Editing a minibinder against a HicB-like antitoxin

The target is the HicB-like antitoxin of toxin-antitoxin system domain-containing protein.

Target sequence: MRYVYPCNIEGNETDGDGFTAIFPDVNGAITGGFTFKEALINAEDCLVVALSACVDCYEELPTPSPYQKGQELLTVQPVIAAQLDLYTAMREQNIGLPQLAQRLGISEDAAAPLLSLDYRTPIGQVIEAMYAVGCAPAVTEQVA

Starting binder: METITLTREEFEEYLALLRRNALGRGDDPDLPKAFKLVFDPARNSYVLYFRREGEIRRIRIVIR

In silico complex, binder last:
């Protein structure tokens, strides 16, 4: 699995404050829940939210720290991983949305959803964009 | 992108509600359970990121 981040889920159900999910590598992302399981589910969403902000700002994705005993390991859905692969390839080539749009022969507005970490983005369009920037998609992304 | 305009006081109150709800201390279905707030210096405004129904939503907040 790619894009795997450790997450601390702290608290207990009896203290009335619920649980807080903290990503040591992901600054400023806020989530939690009444129960451990709720906090874990919300943390999965929170990871995608935080990575989306990095992509929008053309920032380097956070580097995961080594696992520490007691942490949860959280990752993203395959279509999101494909979009992050595309984004990473774009950063390696120092190209942004305008250059991607130009390579695809479409407007920037039409290209923007390719970098929106959105479940509804068609994976086939992400794969075409990866080829346009010279990046080979992972086998699991191609089976869709 | 949706844009809303708030006074500083309204903005601080909204953030307090968001934090309380996200940390399991509230149960308002209209507020997200997970969010990130980013300052956009080029537009002198904030962008609130959250996820709803599998979609990443973005709301720009301008302080008046």
């Amino acid at each position: 699995m790619r894009y795997v981040y450790p997450c601390n889920i702290e608290g207990n159900e009896t203290d009335g404050d619920g649980f807080t999910a903290i990503f040591p590598d992901v600054n400023g992302a806020i989530t939690g829940g009444f129960t451990f399981k709720e906090a874990l589910i919300n943390a999965e969403d929170c990871l995608v939210v935080a990575l989306s902000a990095c992509v929008d700002c053309y920032e380097e994705l956070p580097t995961p720290s080594p696992y520490q005993k007691g942490q949860e390991l959280l990752t993203v859905q395959p279509v999101i991983a494909a979009q992050l692969d595309l984004y990473t390839a774009m950063r390696e080539q120092n190209i942004g949305l305008p250059q991607l749009a130009q390579r695809l022969g479409i407007s920037e507005d039409a290209a923007a959803p390719l970098l929106s970490l959105d479940y509804r983005t068609p994976i086939g369009q992400v794969i075409e964009a990866m080829y346009a920037v010279g990046c080979a998609p992972a086998v699991t992304e191609q089976v869709a | 992108m949706e844009t809303i305009t708030l006074t500083r006081e309204e903005f601080e109150e909204y953030l307090a509600l968001l934090r309380r709800n996200a940390l399991g201390r509230g149960d308002d279905p209209d507020l997200p359970k997970a969010f990130k707030l980013v300052f956009d210096p080029a537009r002198n405004s904030y962008v609130l990121y959250f996820r709803r129904e599998g979609e990443i939503r973005r709301i720009r907040i301008v302080i008046r």

Every structure and binding effect described here is computed rather than measured.

The first candidate carries R25M+R58E, and is predicted to bind more weakly than the starting binder. Originally, binder R25 rests against target D17, while binder R58 hydrogen-bonds to target S52 and forms a salt bridge with D56. The candidate has no reliable pose, but a glutamate facing that aspartate would plausibly be repelled. The starting binder remains the current lead, on which each candidate is built until one improves on it.

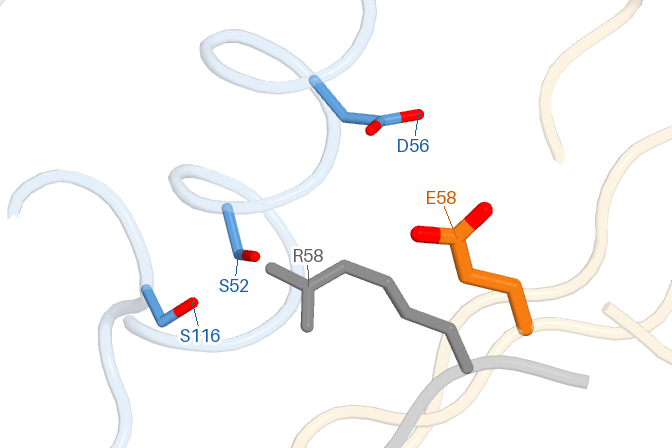
R58E near target S52, D56 and S116, with the old side chain gray, the new one orange and target residues blue. The close-ups each come from a single predicted structure, whose polar contacts are dashed; the text counts only contacts that most of the models share.

For R25K+R51Y, the predicted outcome is a loss of engagement. Binder K25 stays against target D17 and adds a hydrogen bond to its backbone. On strand 3, binder Y51 touches target D45, V48, V49 and Y119 and bonds to the L117 backbone, but lacks the arginine's salt bridge to D45. That charge pair may be worth more than the added packing.

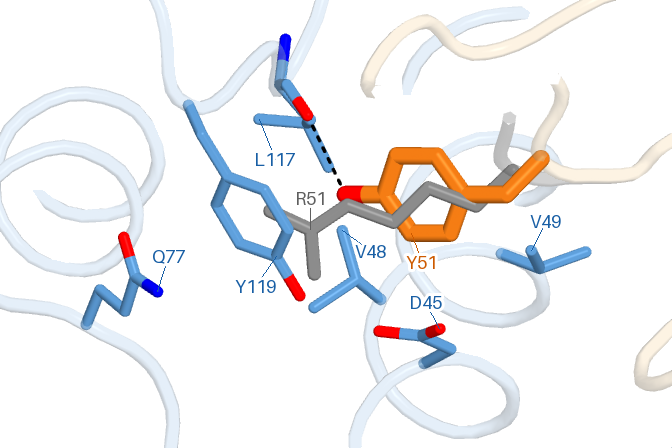
R51Y with target D45, V48, V49, L117 and Y119.

Our model suggests that A34P+F50H hinders recognition of the target. Binder P34 keeps the alanine's contact with target C46 and adds D45, while binder position 50 only grazes target V49 either way. Binder K33 loses its backbone hydrogen bond to target T31, perhaps because the neighboring proline constrains the loop.

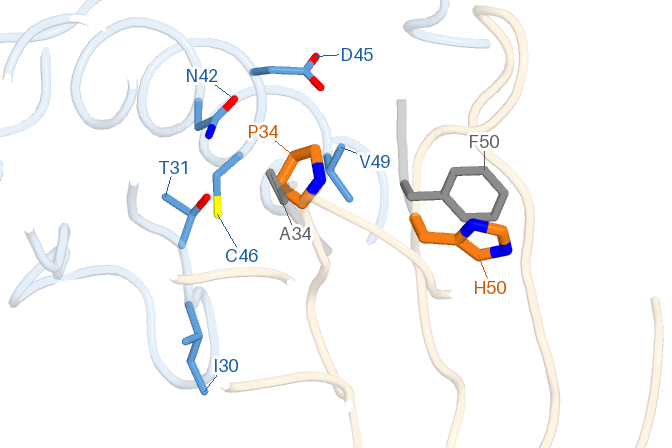
A34P+F50H with target T31, D45, C46 and V49.

Following A34S+F50Y, the binder is expected to bind more weakly. Binder S34 sits against target C46 as alanine does, and binder Y50 remains at the fringe of target V49. These unchanged contacts do not explain the loss.

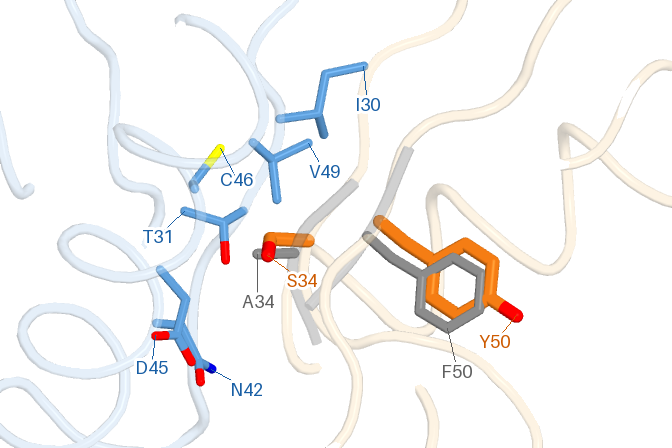
A34S+F50Y with target D45, C46 and V49.

The computed outcome of K33E+F50M+I56V is a large loss. In the current lead, binder I56 on strand 4 lies against target V48, V49 and S52, and binder K33 reaches target T31 through its backbone. The candidate cannot be placed with confidence. Valine may cover the hydrophobic patch less well, and glutamate may suit this rather acidic site poorly.

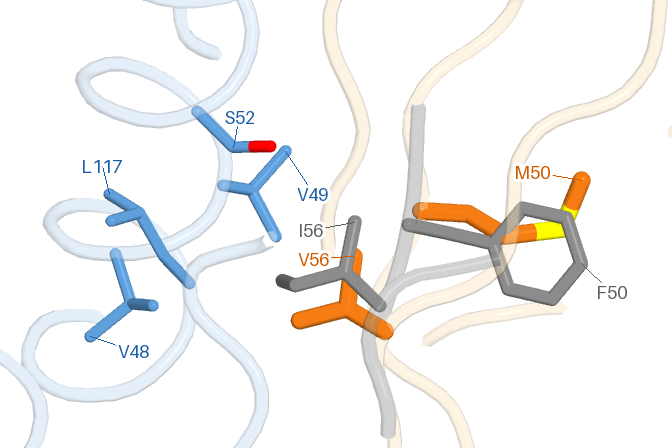
I56V+F50M laid onto the earlier design's pose, with target V48, V49, S52 and L117.

Our model suggests that A22N+G24H+F50Y weakens recognition. On helix 1, binder N22 adds hydrogen bonds to target I30 and T31. Binder H24 reaches target D17, G18, G33 and F34, where glycine makes little contact. However, binder L23 leaves target T20, and binder F35 loses its packing and backbone pairing with target I30. The new contacts may displace more useful ones.

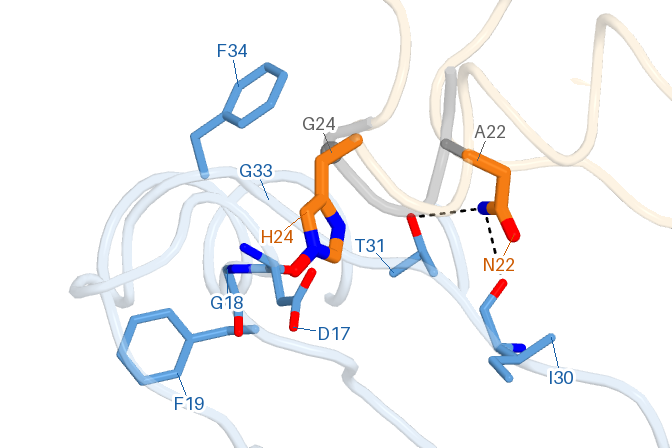
A22N+G24H with target D17, G18, I30, T31, G33 and F34.

With R25N+K33H, predicted binding is weaker. Binder H33 preserves the backbone bond to target T31 and adds contact with N42, but binder N25 scarcely reaches target D17. Losing a long, positive side chain beside that aspartate may outweigh the addition.

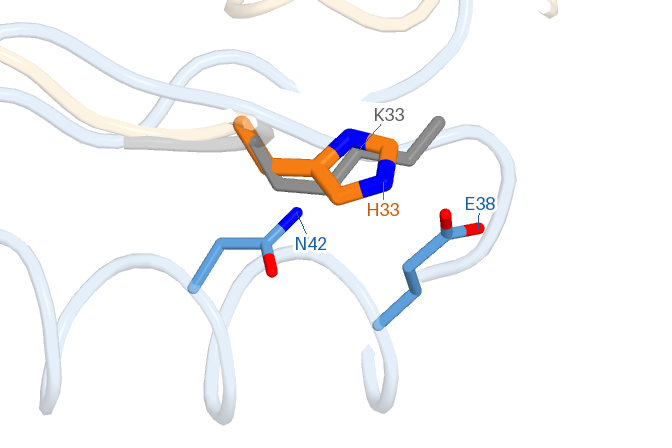
K33H with target E38 and N42.

For A22D+V38L+R58V, the modelled result is a large loss of engagement, with no dependable pose. In the current lead, binder A22 lies against target I30 and pairs with the G32 backbone, probably an awkward place for a charge. Binder V58 cannot form the arginine's salt bridge to target D56, while binder V38 is only marginally in contact to begin with.

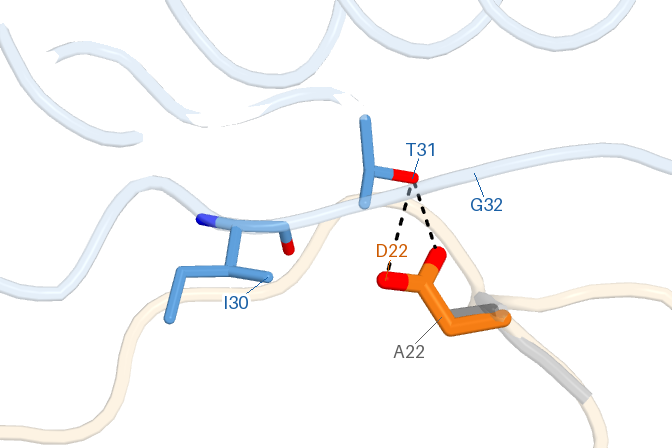
A22D with target I30, T31 and G32.

Our model suggests that G24F+A34W greatly hinders recognition. Both edits enlarge small binder loop residues: G24 skims target G33 and F34, and binder A34 rests on target C46. The new arrangement is uncertain, but there may be too little room for these rings.

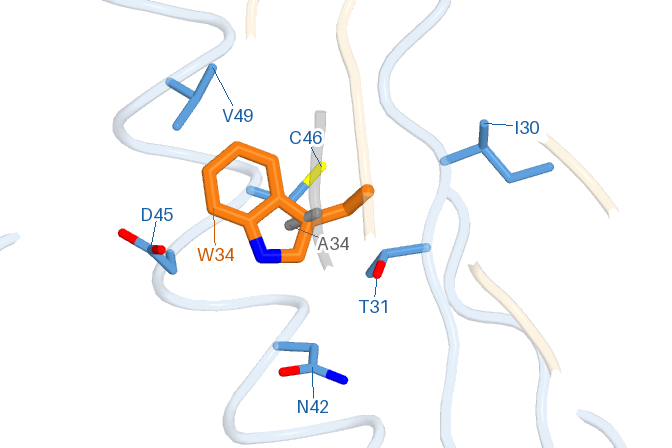
A34W with target I30, N42, D45 and C46.

Following K33P+F35S+F50L, the binder is predicted to bind far more weakly, and its placement is unresolved. Binder K33 and F35 normally make backbone hydrogen bonds to target T31 and I30. Proline could distort this loop, and serine removes the ring that lies against target I30.

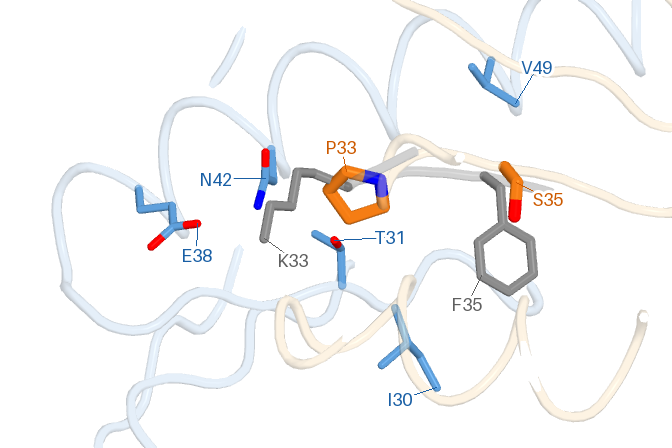
K33P+F35S with target I30, T31, N42 and V49.

The predicted outcome of K36H+F50V is a large loss. In the current lead, binder K36 on strand 2 bonds to the backbone of target N27 and touches A50, while binder F50 hardly meets the target. No trustworthy pose shows what replaces this. One possibility is that F50 supports the binder's own fold.

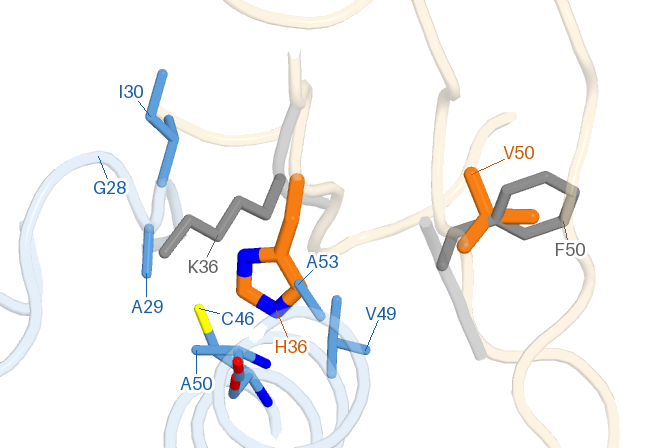
K36H+F50V laid onto the earlier design's pose, with target G28, V49, A50 and A53.

Our model suggests that E55P+R58F impairs recognition. Binder P55 gives up a salt bridge to target R120. Binder F58 still leans on target D56, but without the salt bridge or the hydrogen bond to S52. These lost polar contacts may be responsible, and proline may also disturb strand 4.

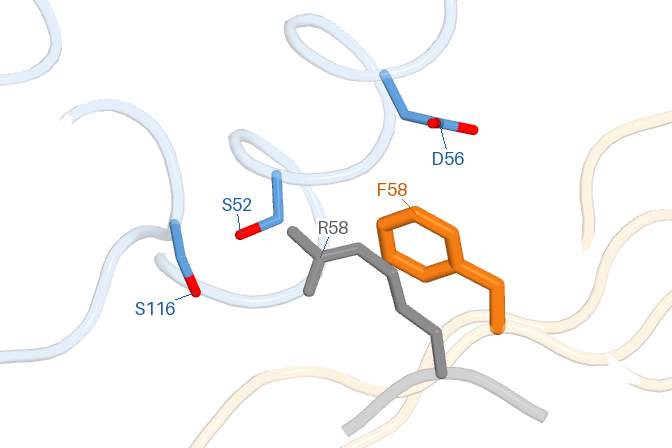
R58F with target S52, D56 and S116.

With R51D+R58E, binding is expected to be far weaker. Binder R51 and R58 pair with target D45 and D56, respectively, and the edits reverse both binder charges. Repulsion is a likely explanation, although no reliable pose is available to support it.

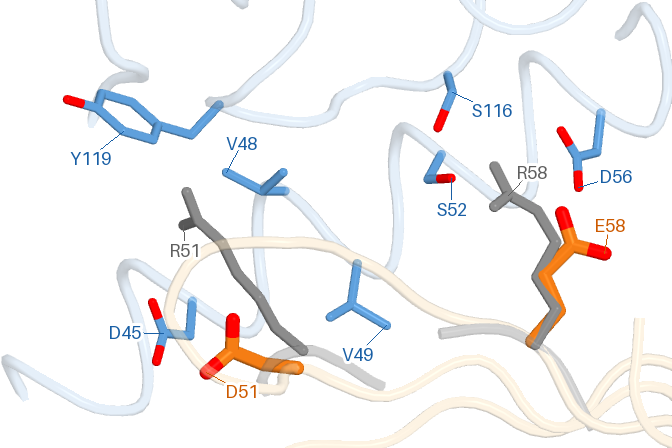
R51D+R58E laid onto the earlier design's pose, with target D45, S52 and D56.

For G26A+E55R, the predicted outcome is improved engagement. Binder E55 pairs with target R120 but also sits near the negative D118, whereas binder R55 only brushes both. In the loop, binder A26 just reaches target F34, where glycine has no steady contact. Relieving repulsion may outweigh the lost salt bridge, though neither edit is tested alone. This candidate becomes the current lead.

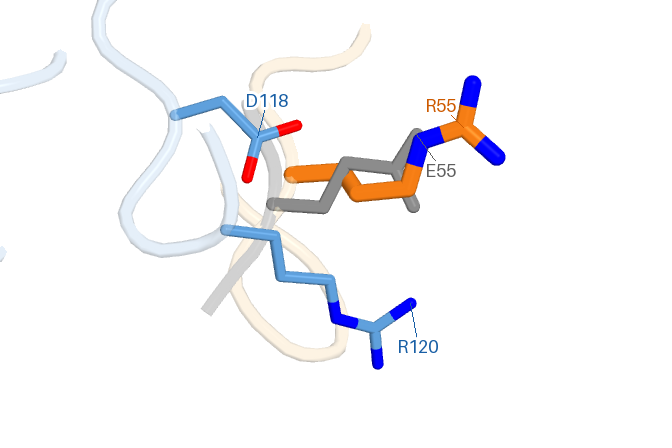
E55R with target D118 and R120.

Our model suggests that L23F+D27P+K36F enhances recognition. Binder F36 trades the lysine's hydrogen bond for broader, mostly nonpolar contact with target V26, G28, V49, A50 and A53, and binder L37 gains backbone pairing with target G28. Binder F23 keeps target T20 and exchanges I30 for T31 and G32. Binder P27 leaves target F34, which binder R25 now touches. The gains along strand 2 may offset the loss of binder A22's contacts and binder R25's hydrogen bond to target D17. All three edits pass into the current lead.

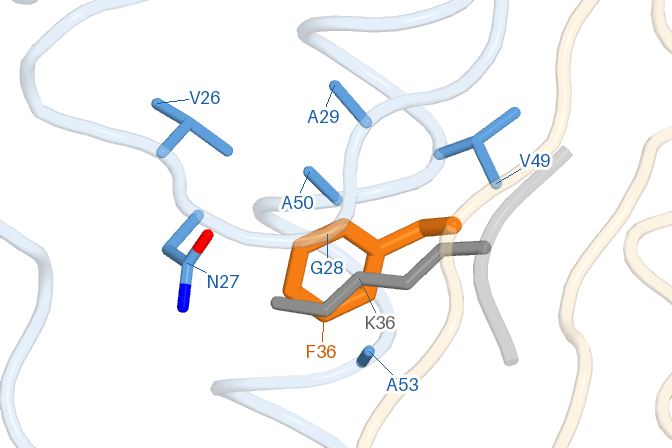
K36F with target V26, N27, G28, V49, A50 and A53.

Following F23L+F36A, the binder is predicted to bind more strongly. The restored binder L23 lies against target F19 and G32, and binder A36 retains only target V49 and A50. Elsewhere, binder F35 and R58 gain packing against target I30 and D56, respectively, while binder A34 and I56 lose contact with target D45 and S52. Smaller side chains may let the surfaces settle together better. This candidate becomes the current lead.

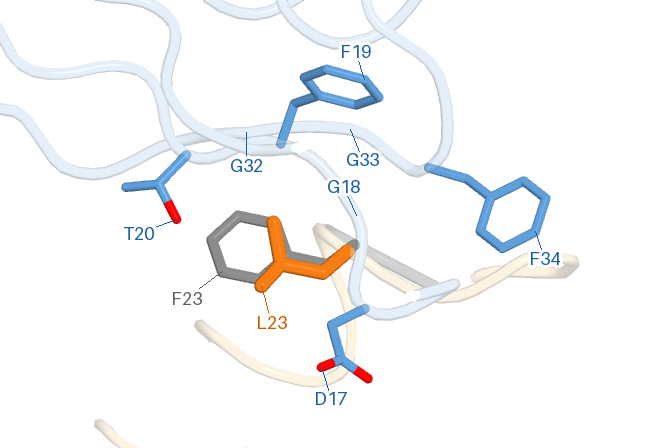
F23L with target F19, T20 and G32.

That lead is the best design overall, differing from the start by G26A+D27P+K36A+E55R. It is predicted to bind far better than the starting binder, with a confidently modelled interface.

Final binder: METITLTREEFEEYLALLRRNALGRAPDPDLPKAFALVFDPARNSYVLYFRREGRIRRIRIVIR

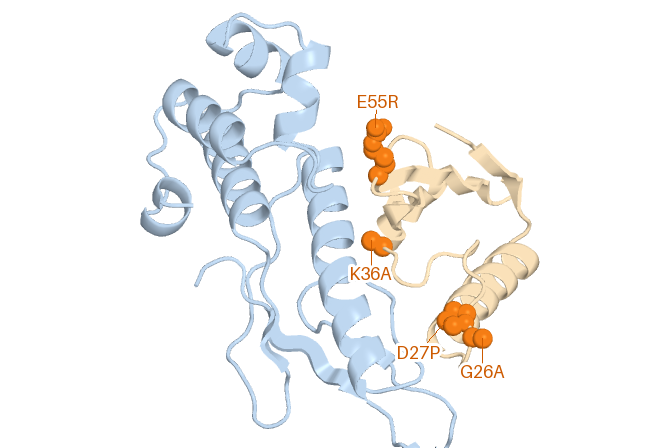
The whole final complex, with the target pale blue, the binder pale orange and side chains that differ from the start as orange spheres.

Because every edit comes with others, the preferences at single positions are inferences. The predictions favor backbone hydrogen bonds from binder K33, F35 and L37 to target T31, I30 and G28. Around these, they favor alanine at binder position 34, an aromatic ring at 35 and a small nonpolar residue at 36, facing target V49 and A50. Binder R19, L23, R25 and I56 supply further packing, and binder Y49 hydrogen-bonds to target D56.

They also favor arginines at binder positions 51 and 58, opposite target D45 and D56. Arginine appears preferable to glutamate at binder position 55, even though it ends up near the positive target R120. Changes to avoid in the binder include acidic residues at 22, 33, 51 and 58, bulky rings at 24 and 34, proline at 33 or 34, and replacement of F50, all of which occur only in candidates predicted to bind more weakly.